The target is a bacterial prolyl 4-hydroxylase alpha subunit domain-containing protein.

Target sequence: MTDFLEIYDNALSEVHCEQFIEKFNKSPHKQAGRVGHGVDVTKKDSIDIQITSYKDWQKENIIIQNATLAGLVRYMRKFPFMLVGAVSTSIQDPVTGKVRVITHEDIAQMNDENLAGLIRYIYRLGAINIQLYKKSQGGYHHWHSEVYPHPNDSNQDSLHRVLLFSFYLNDIVEGGETEFFYQQKKIRPKAGRMIIAPAGFTHTHRGNIPLSSDKYFLTSWVLFQPAQHLYQRPG

Starting minibinder sequence: GVIVIILKVSGDRIDASIFEYLREELIGKSVTLIIVSPPSLEMKKKVNELKRKLEEIAKERGIDLDILIIFIGPREEQEKLVKES

All structures and binding outcomes here are computed predictions, not experimental measurements.

## Round 1

Binder Ile72 touches target Thr89 and Tyr121, binder Gln78 hydrogen-bonds to target Ser88 and Ser90, and Ser17 has no steady contact. What do Ser17Glu, Ile72Val and Gln78Asn do?

Prediction: Predicted affinity rises, and this becomes the current lead. Val72 adds target Tyr231, while Asn78 keeps both partners and gains a bond to the Ser88 side chain. The shorter residues may fit better, though no mutation is isolated.

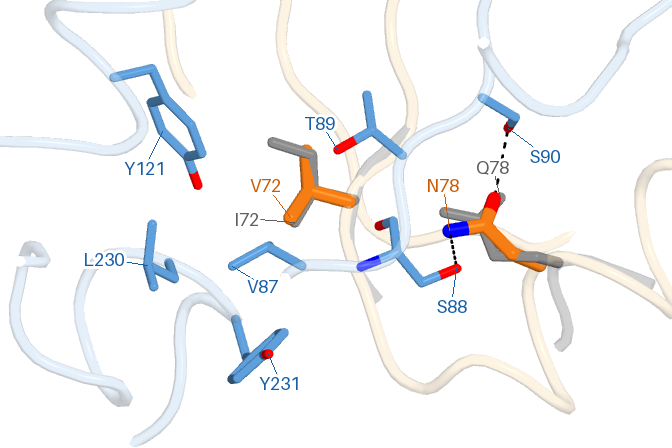
Ile72Val and Gln78Asn (old side chains gray, new orange) near target Ser88, Ser90, Tyr121 and Tyr231 (blue). Here and below, any dashes link polar atoms that lie close in one sampled model; a bond that most other predictions lack is treated as absent in the text.

## Round 2

Binder Ser37 grazes target Gln232, and Val82 rests against target Val99 and Arg100. How do Ser37Val and Val82Ile fare?

Prediction: The pair comes out behind in the prediction and is dropped. Ile82 also reaches target Val101, but binder Val4 loses a backbone hydrogen bond to target Arg120. Extra bulk may shift the binder.

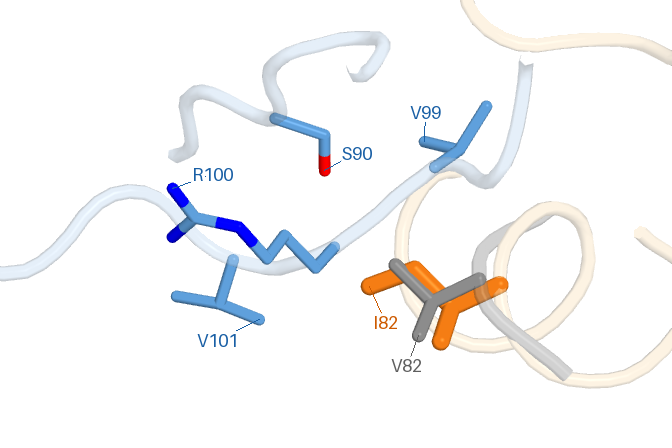
Val82Ile beside target Val99, Arg100 and Val101.

## Round 3

Neither Ile3 nor Leu26 of the binder steadily touches the target. What follows from Ile3Pro and Leu26Pro?

Prediction: Predicted affinity rises, and both mutations are kept. Neither proline makes steady contact, although binder Pro74 now meets target Arg233. The contacts do not readily explain the gain.

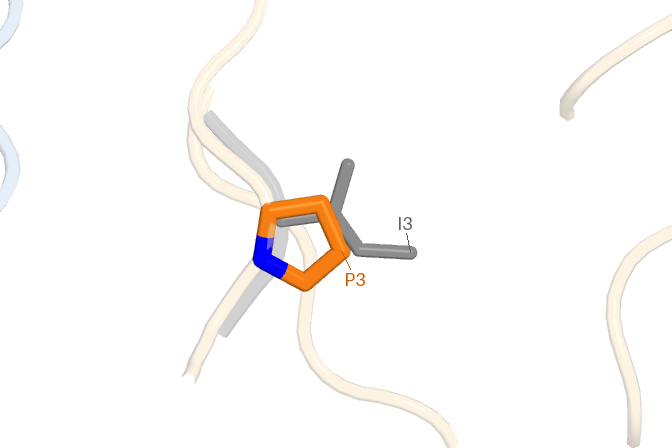
Ile3Pro, with no target residue close enough to draw.

## Round 4

Binder Lys8 hydrogen-bonds to target His229, Pro74 touches target Arg233, and Val82 meets target Val99 and Arg100. What about Lys8Leu, Pro74Trp and Val82Gln?

Prediction: The current lead stands, as predicted affinity falls. Trp74 contacts target Ala86 and Tyr231, and Gln82 bonds to the target's Val101 backbone. Leu8 lacks a polar tip and loses the His229 bond, one plausible cost.

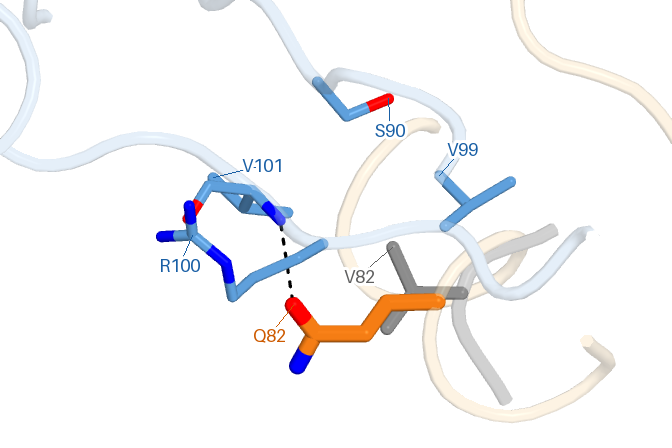
Val82Gln beside target Val99, Arg100 and Val101.

## Round 5

Binder Arg75 and Ser85 hydrogen-bond to the target backbone at Gly85 and Val99, respectively. What do Arg75Ala and Ser85Asn change?

Prediction: Predicted affinity holds about level, and neither is adopted. Asn85 preserves its bond while Ala75 does not, suggesting that the arginine's bond is dispensable.

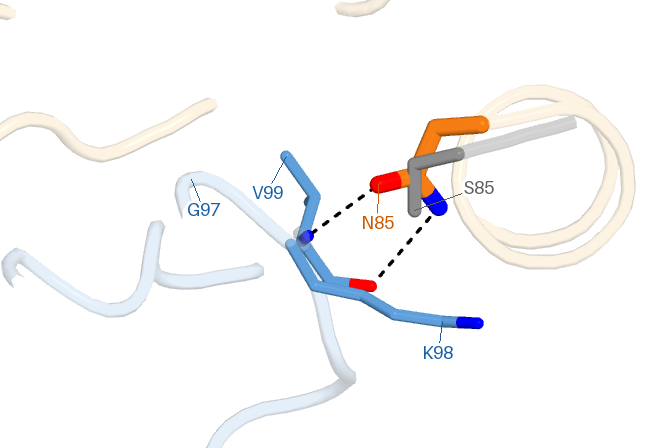
Ser85Asn near target Gly97, Lys98 and Val99.

## Round 6

Binder Phe71 pairs backbones with target Ser90 and leans on target Val99, while Arg75 bonds to target Gly85. How do Phe71Ser and Arg75His compare?

Prediction: They come out behind in the prediction and are discarded. His75 makes a backbone bond to target Ala86. Ser71 keeps the pairing but loses Val99, so the missing ring is the likelier cause, given the earlier tolerance at binder position 75.

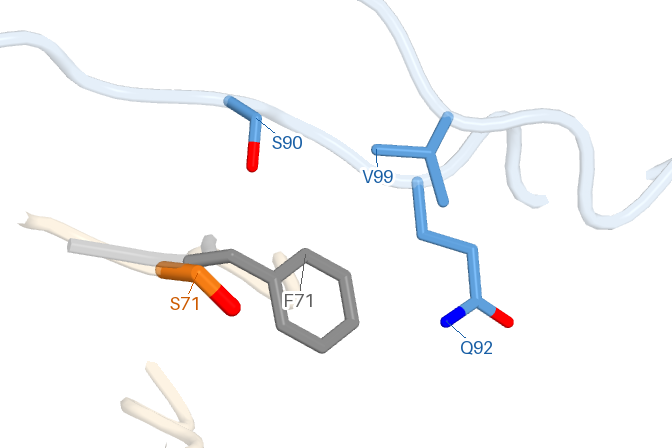
Phe71Ser beside target Ser90, Gln92 and Val99.

## Round 7

Binder Leu68 touches target Asn114, while Leu22 has no lasting contact. What happens with Leu22Pro and Leu68Met?

Prediction: This design comes out ahead in the prediction and becomes the current lead. Met68 adds target Ile91 and Met110, a hydrophobic patch that may suit its flexible chain. Pro22 meets target Asn66, and binder Glu17 forms a salt bridge with target Arg120, so either mutation could contribute.

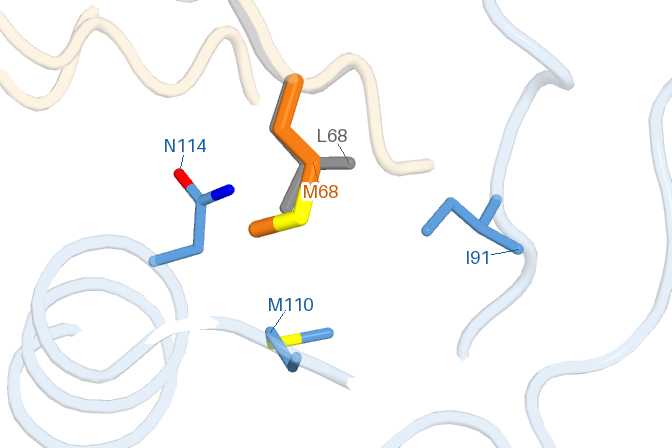
Leu68Met among target Ile91, Met110 and Asn114.

## Round 8

Binder Pro38 lies against target Gln232, and Met68 against target Ile91, Met110 and Asn114. What do Pro38Asn and Met68Phe bring?

Prediction: Predicted affinity falls sharply, and both are rejected. Asn38 only brushes Gln232, and Phe68 retains just Asn114. A rigid ring may be unable to reach where methionine does.

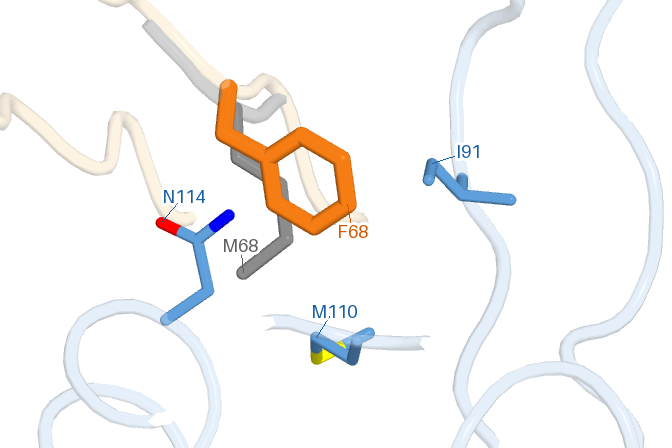
Met68Phe near target Ile91, Met110 and Asn114.

## Round 9

Binder Val4 touches target Glu113, Ile70 covers target Thr89 and Ile91, and Asn78 bonds to target Ser88 and Ser90. How do Val4Phe, Ile70Val and Asn78Leu fare?

Prediction: They come out far behind the current lead in the prediction. Phe4 adds target Asn114 and Gly117, Val70 trades target Ile91 for Leu118, and Leu78 loses the serine hydrogen bonds. Leaving those polar groups unpartnered probably contributes.

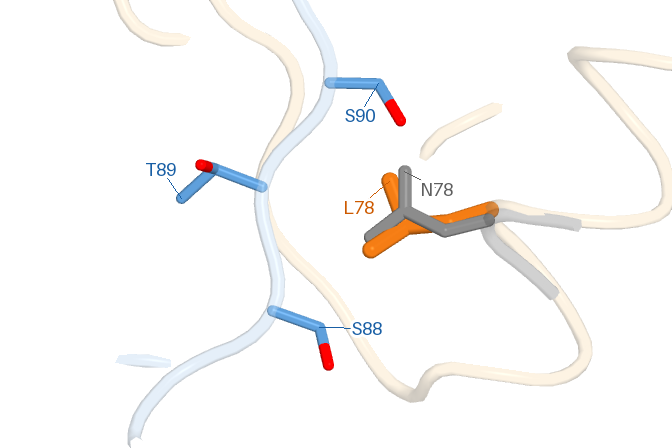
Asn78Leu beside target Ser88, Thr89 and Ser90.

## Round 10

Binder Val36 contacts target Tyr121 and Gln232, Lys44 contacts target Gly97 and Val99, and Ile69 pairs backbones with target Gln92. What follows from Val36Gln, Lys44Tyr and Ile69Gln?

Prediction: Predicted affinity falls steeply, so none is kept. All three positions lose steady contact. Replacing hydrophobic, strand-favoring residues with glutamine may disturb the binder's sheet or its docking.

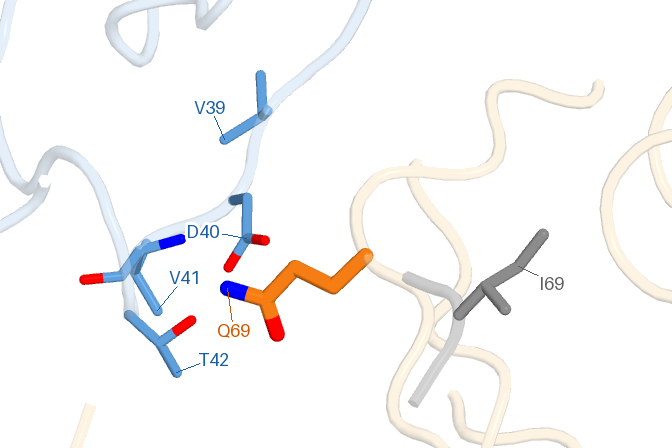
Ile69Gln, with the old binder laid onto the new pose, near target Val39, Asp40, Val41 and Thr42.

## Round 11

Binder Lys8 bonds to target His229, Glu20 skims target Asn66, and Arg75 bonds to target Gly85. What do Lys8Arg, Glu20Arg and Arg75Lys do?

Prediction: Predicted affinity is essentially unchanged, and the current lead stays. Arg8 bonds to the His229 backbone, apparently standing in for lysine. Arg20 remains peripheral, and Lys75 gives up the Gly85 bond.

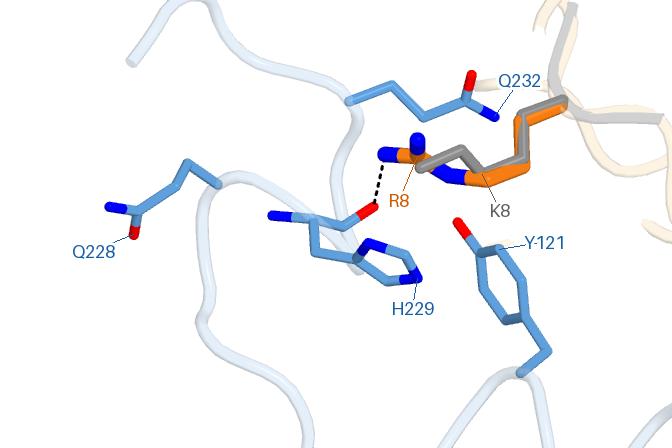
Lys8Arg near target Tyr121, His229 and Gln232.

## Round 12

Binder Ile70 touches target Thr89 and Ile91, Phe71 meets target Ser90 and Val99, and Pro74 grazes target Ser88 and Tyr231. What about Ile70Asn, Phe71Tyr and Pro74Met?

Prediction: A large fall in predicted affinity rules this set out. Tyr71 adds a hydrogen bond to target Gln92 and Met74 settles against Tyr231, but Asn70 loses Ile91. A polar amide probably suits that hydrophobic neighbor poorly.

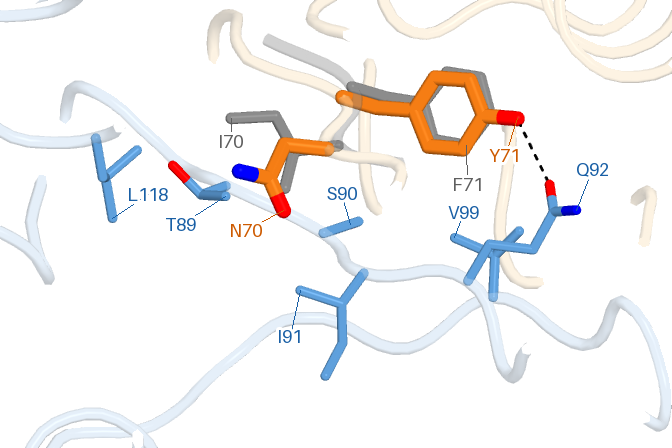
Phe71Tyr and Ile70Asn near target Thr89, Ile91, Gln92 and Val99.

## Round 13

Binder Thr32 sits against target Glu113 and Asn114, and Val82 against target Val99 and Arg100. How do Thr32Val and Val82Ile compare?

Prediction: The variant comes out behind in the prediction and is set aside. Val32 keeps only a faint touch on Asn114, while Ile82 adds target Ser90 and Val101. Losing a hydroxyl beside polar residues, or adding bulk at position 82, could be responsible.

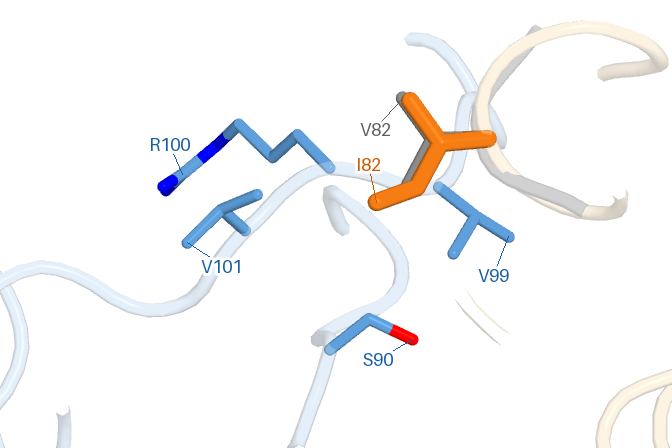
Val82Ile near target Ser90, Val99, Arg100 and Val101.

## Round 14

Binder Glu17 forms a salt bridge with target Arg120, Pro38 touches target Gln232, and Gly73 pairs backbones with target Ser88. What happens with Glu17Tyr, Pro38Ser and Gly73Trp?

Prediction: Predicted affinity falls far below that of the current lead. Tyr17 exchanges the salt bridge for contact with target His229, and Ser38 disengages. Trp73 keeps its backbone bond and reaches target Tyr231 and Gln232. The lost charge pair and the added bulk may both matter.

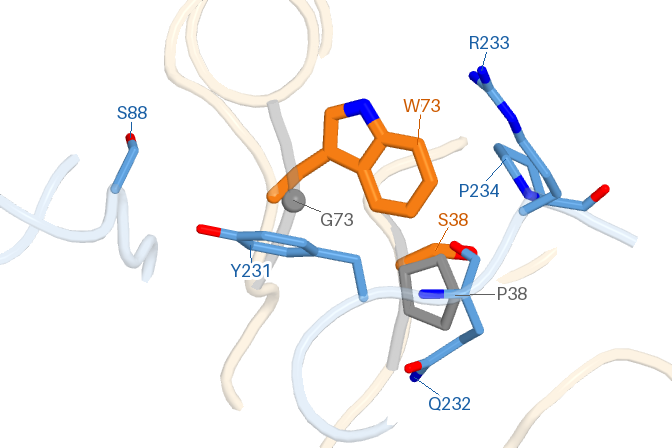
Gly73Trp and Pro38Ser near target Ser88, Tyr231 and Gln232.

## Round 15

Binder Pro22 rests on target Asn66, and Gly73 bonds to the target's Ser88 backbone. What do Pro22Ser and Gly73Gln bring?

Prediction: Predicted affinity falls, and neither carries forward. Gln73 keeps the bond, but Ser22 leaves Asn66 and binder Arg23 loses its salt bridge to target Glu113. Proline may help hold that loop in place.

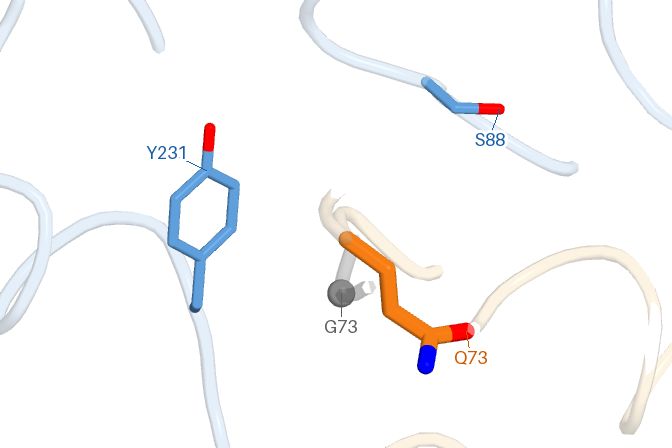
Gly73Gln beside target Ser88 and Tyr231.

## Round 16

Binder Phe71 contacts target Ser90 and Val99, while Asn78 bonds to target Ser88 and Ser90. How do Phe71Tyr and Asn78Gln fare?

Prediction: They roughly tie with the current lead in the prediction and are not adopted. Tyr71 keeps Val99 and bonds to target Gln92, while Gln78 still bonds to both serines. Preserving the ring and the amide seems sufficient.

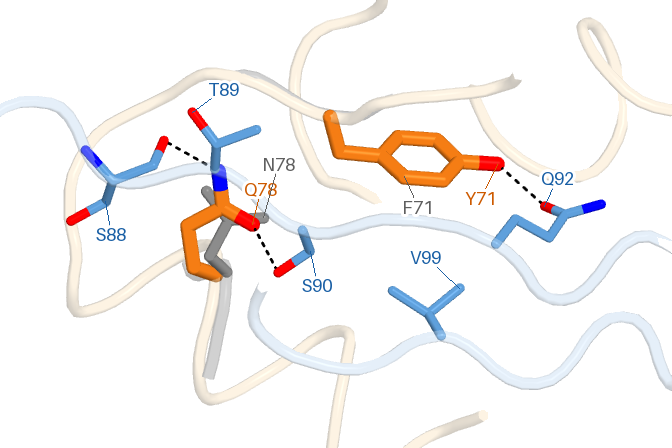
Phe71Tyr and Asn78Gln near target Ser88, Ser90, Gln92 and Val99.

## Round 17

Binder Tyr21 nestles among target Leu69, Val73, Asp112, Glu113 and Ala116. Binder Met68 touches target Ile91, Met110 and Asn114, and Asn78 bonds to target Ser88 and Ser90. What follows from Tyr21Lys, Met68Tyr and Asn78Gln?

Prediction: The trio comes out far behind in the prediction and is dropped. Lys21 makes only glancing contacts, and Tyr68 loses Ile91 and Met110. Gln78 still bonds to both serines and was tolerated earlier, so lost hydrophobic packing is the likelier cause.

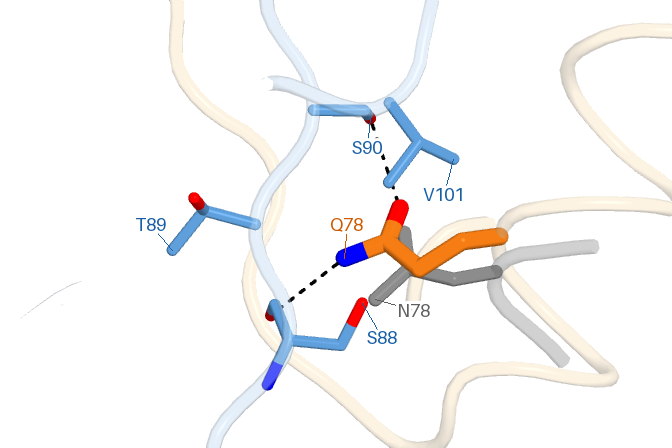
Asn78Gln beside target Ser88, Thr89 and Ser90.

## What the target wants

The best design comes from round 7 and is far ahead of the start in predicted affinity. It carries Ile3Pro, Ser17Glu, Leu22Pro, Leu26Pro, Leu68Met, Ile72Val and Gln78Asn.

Final sequence: GVPVIILKVSGDRIDAEIFEYPREEPIGKSVTLIIVSPPSLEMKKKVNELKRKLEEIAKERGIDLDIMIIFVGPREENEKLVKES

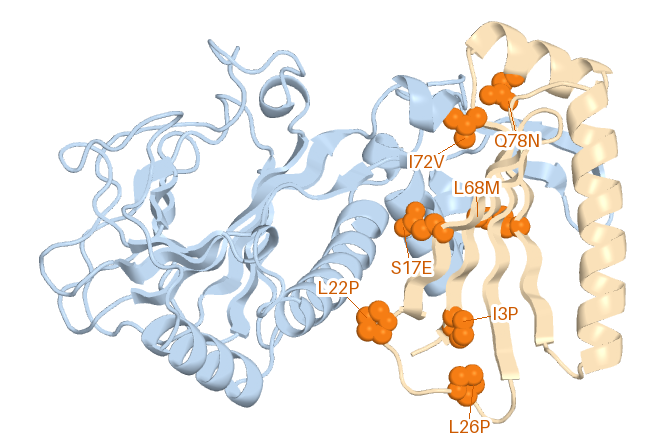
The final complex, with the target pale blue, the binder pale orange and the changed side chains as orange spheres.

Because mutations always come in groups, individual preferences are inferences. The predictions favor a binder that pairs its backbone at positions 69, 71 and 73 with target Gln92, Ser90 and Ser88. Along that stretch, they favor flexible Met68 and hydrophobic Ile70 against target Ile91, an aromatic ring at 71 over target Val99, and compact Val72 beside target Tyr121.

Elsewhere on the binder, they favor an amide at 78 for the target's serines, lysine or arginine at 8 for target His229, and Glu17 opposite target Arg120. Binder Tyr21, Pro22, Thr32, Val36 and Pro38 supply further packing, while position 75 appears tolerant.

The predictions argue against rings at binder position 68, larger residues at 73 or 82, polar replacements at 36, 69 or 70, and leucine in place of the hydrogen-bonding side chains at 8 and 78.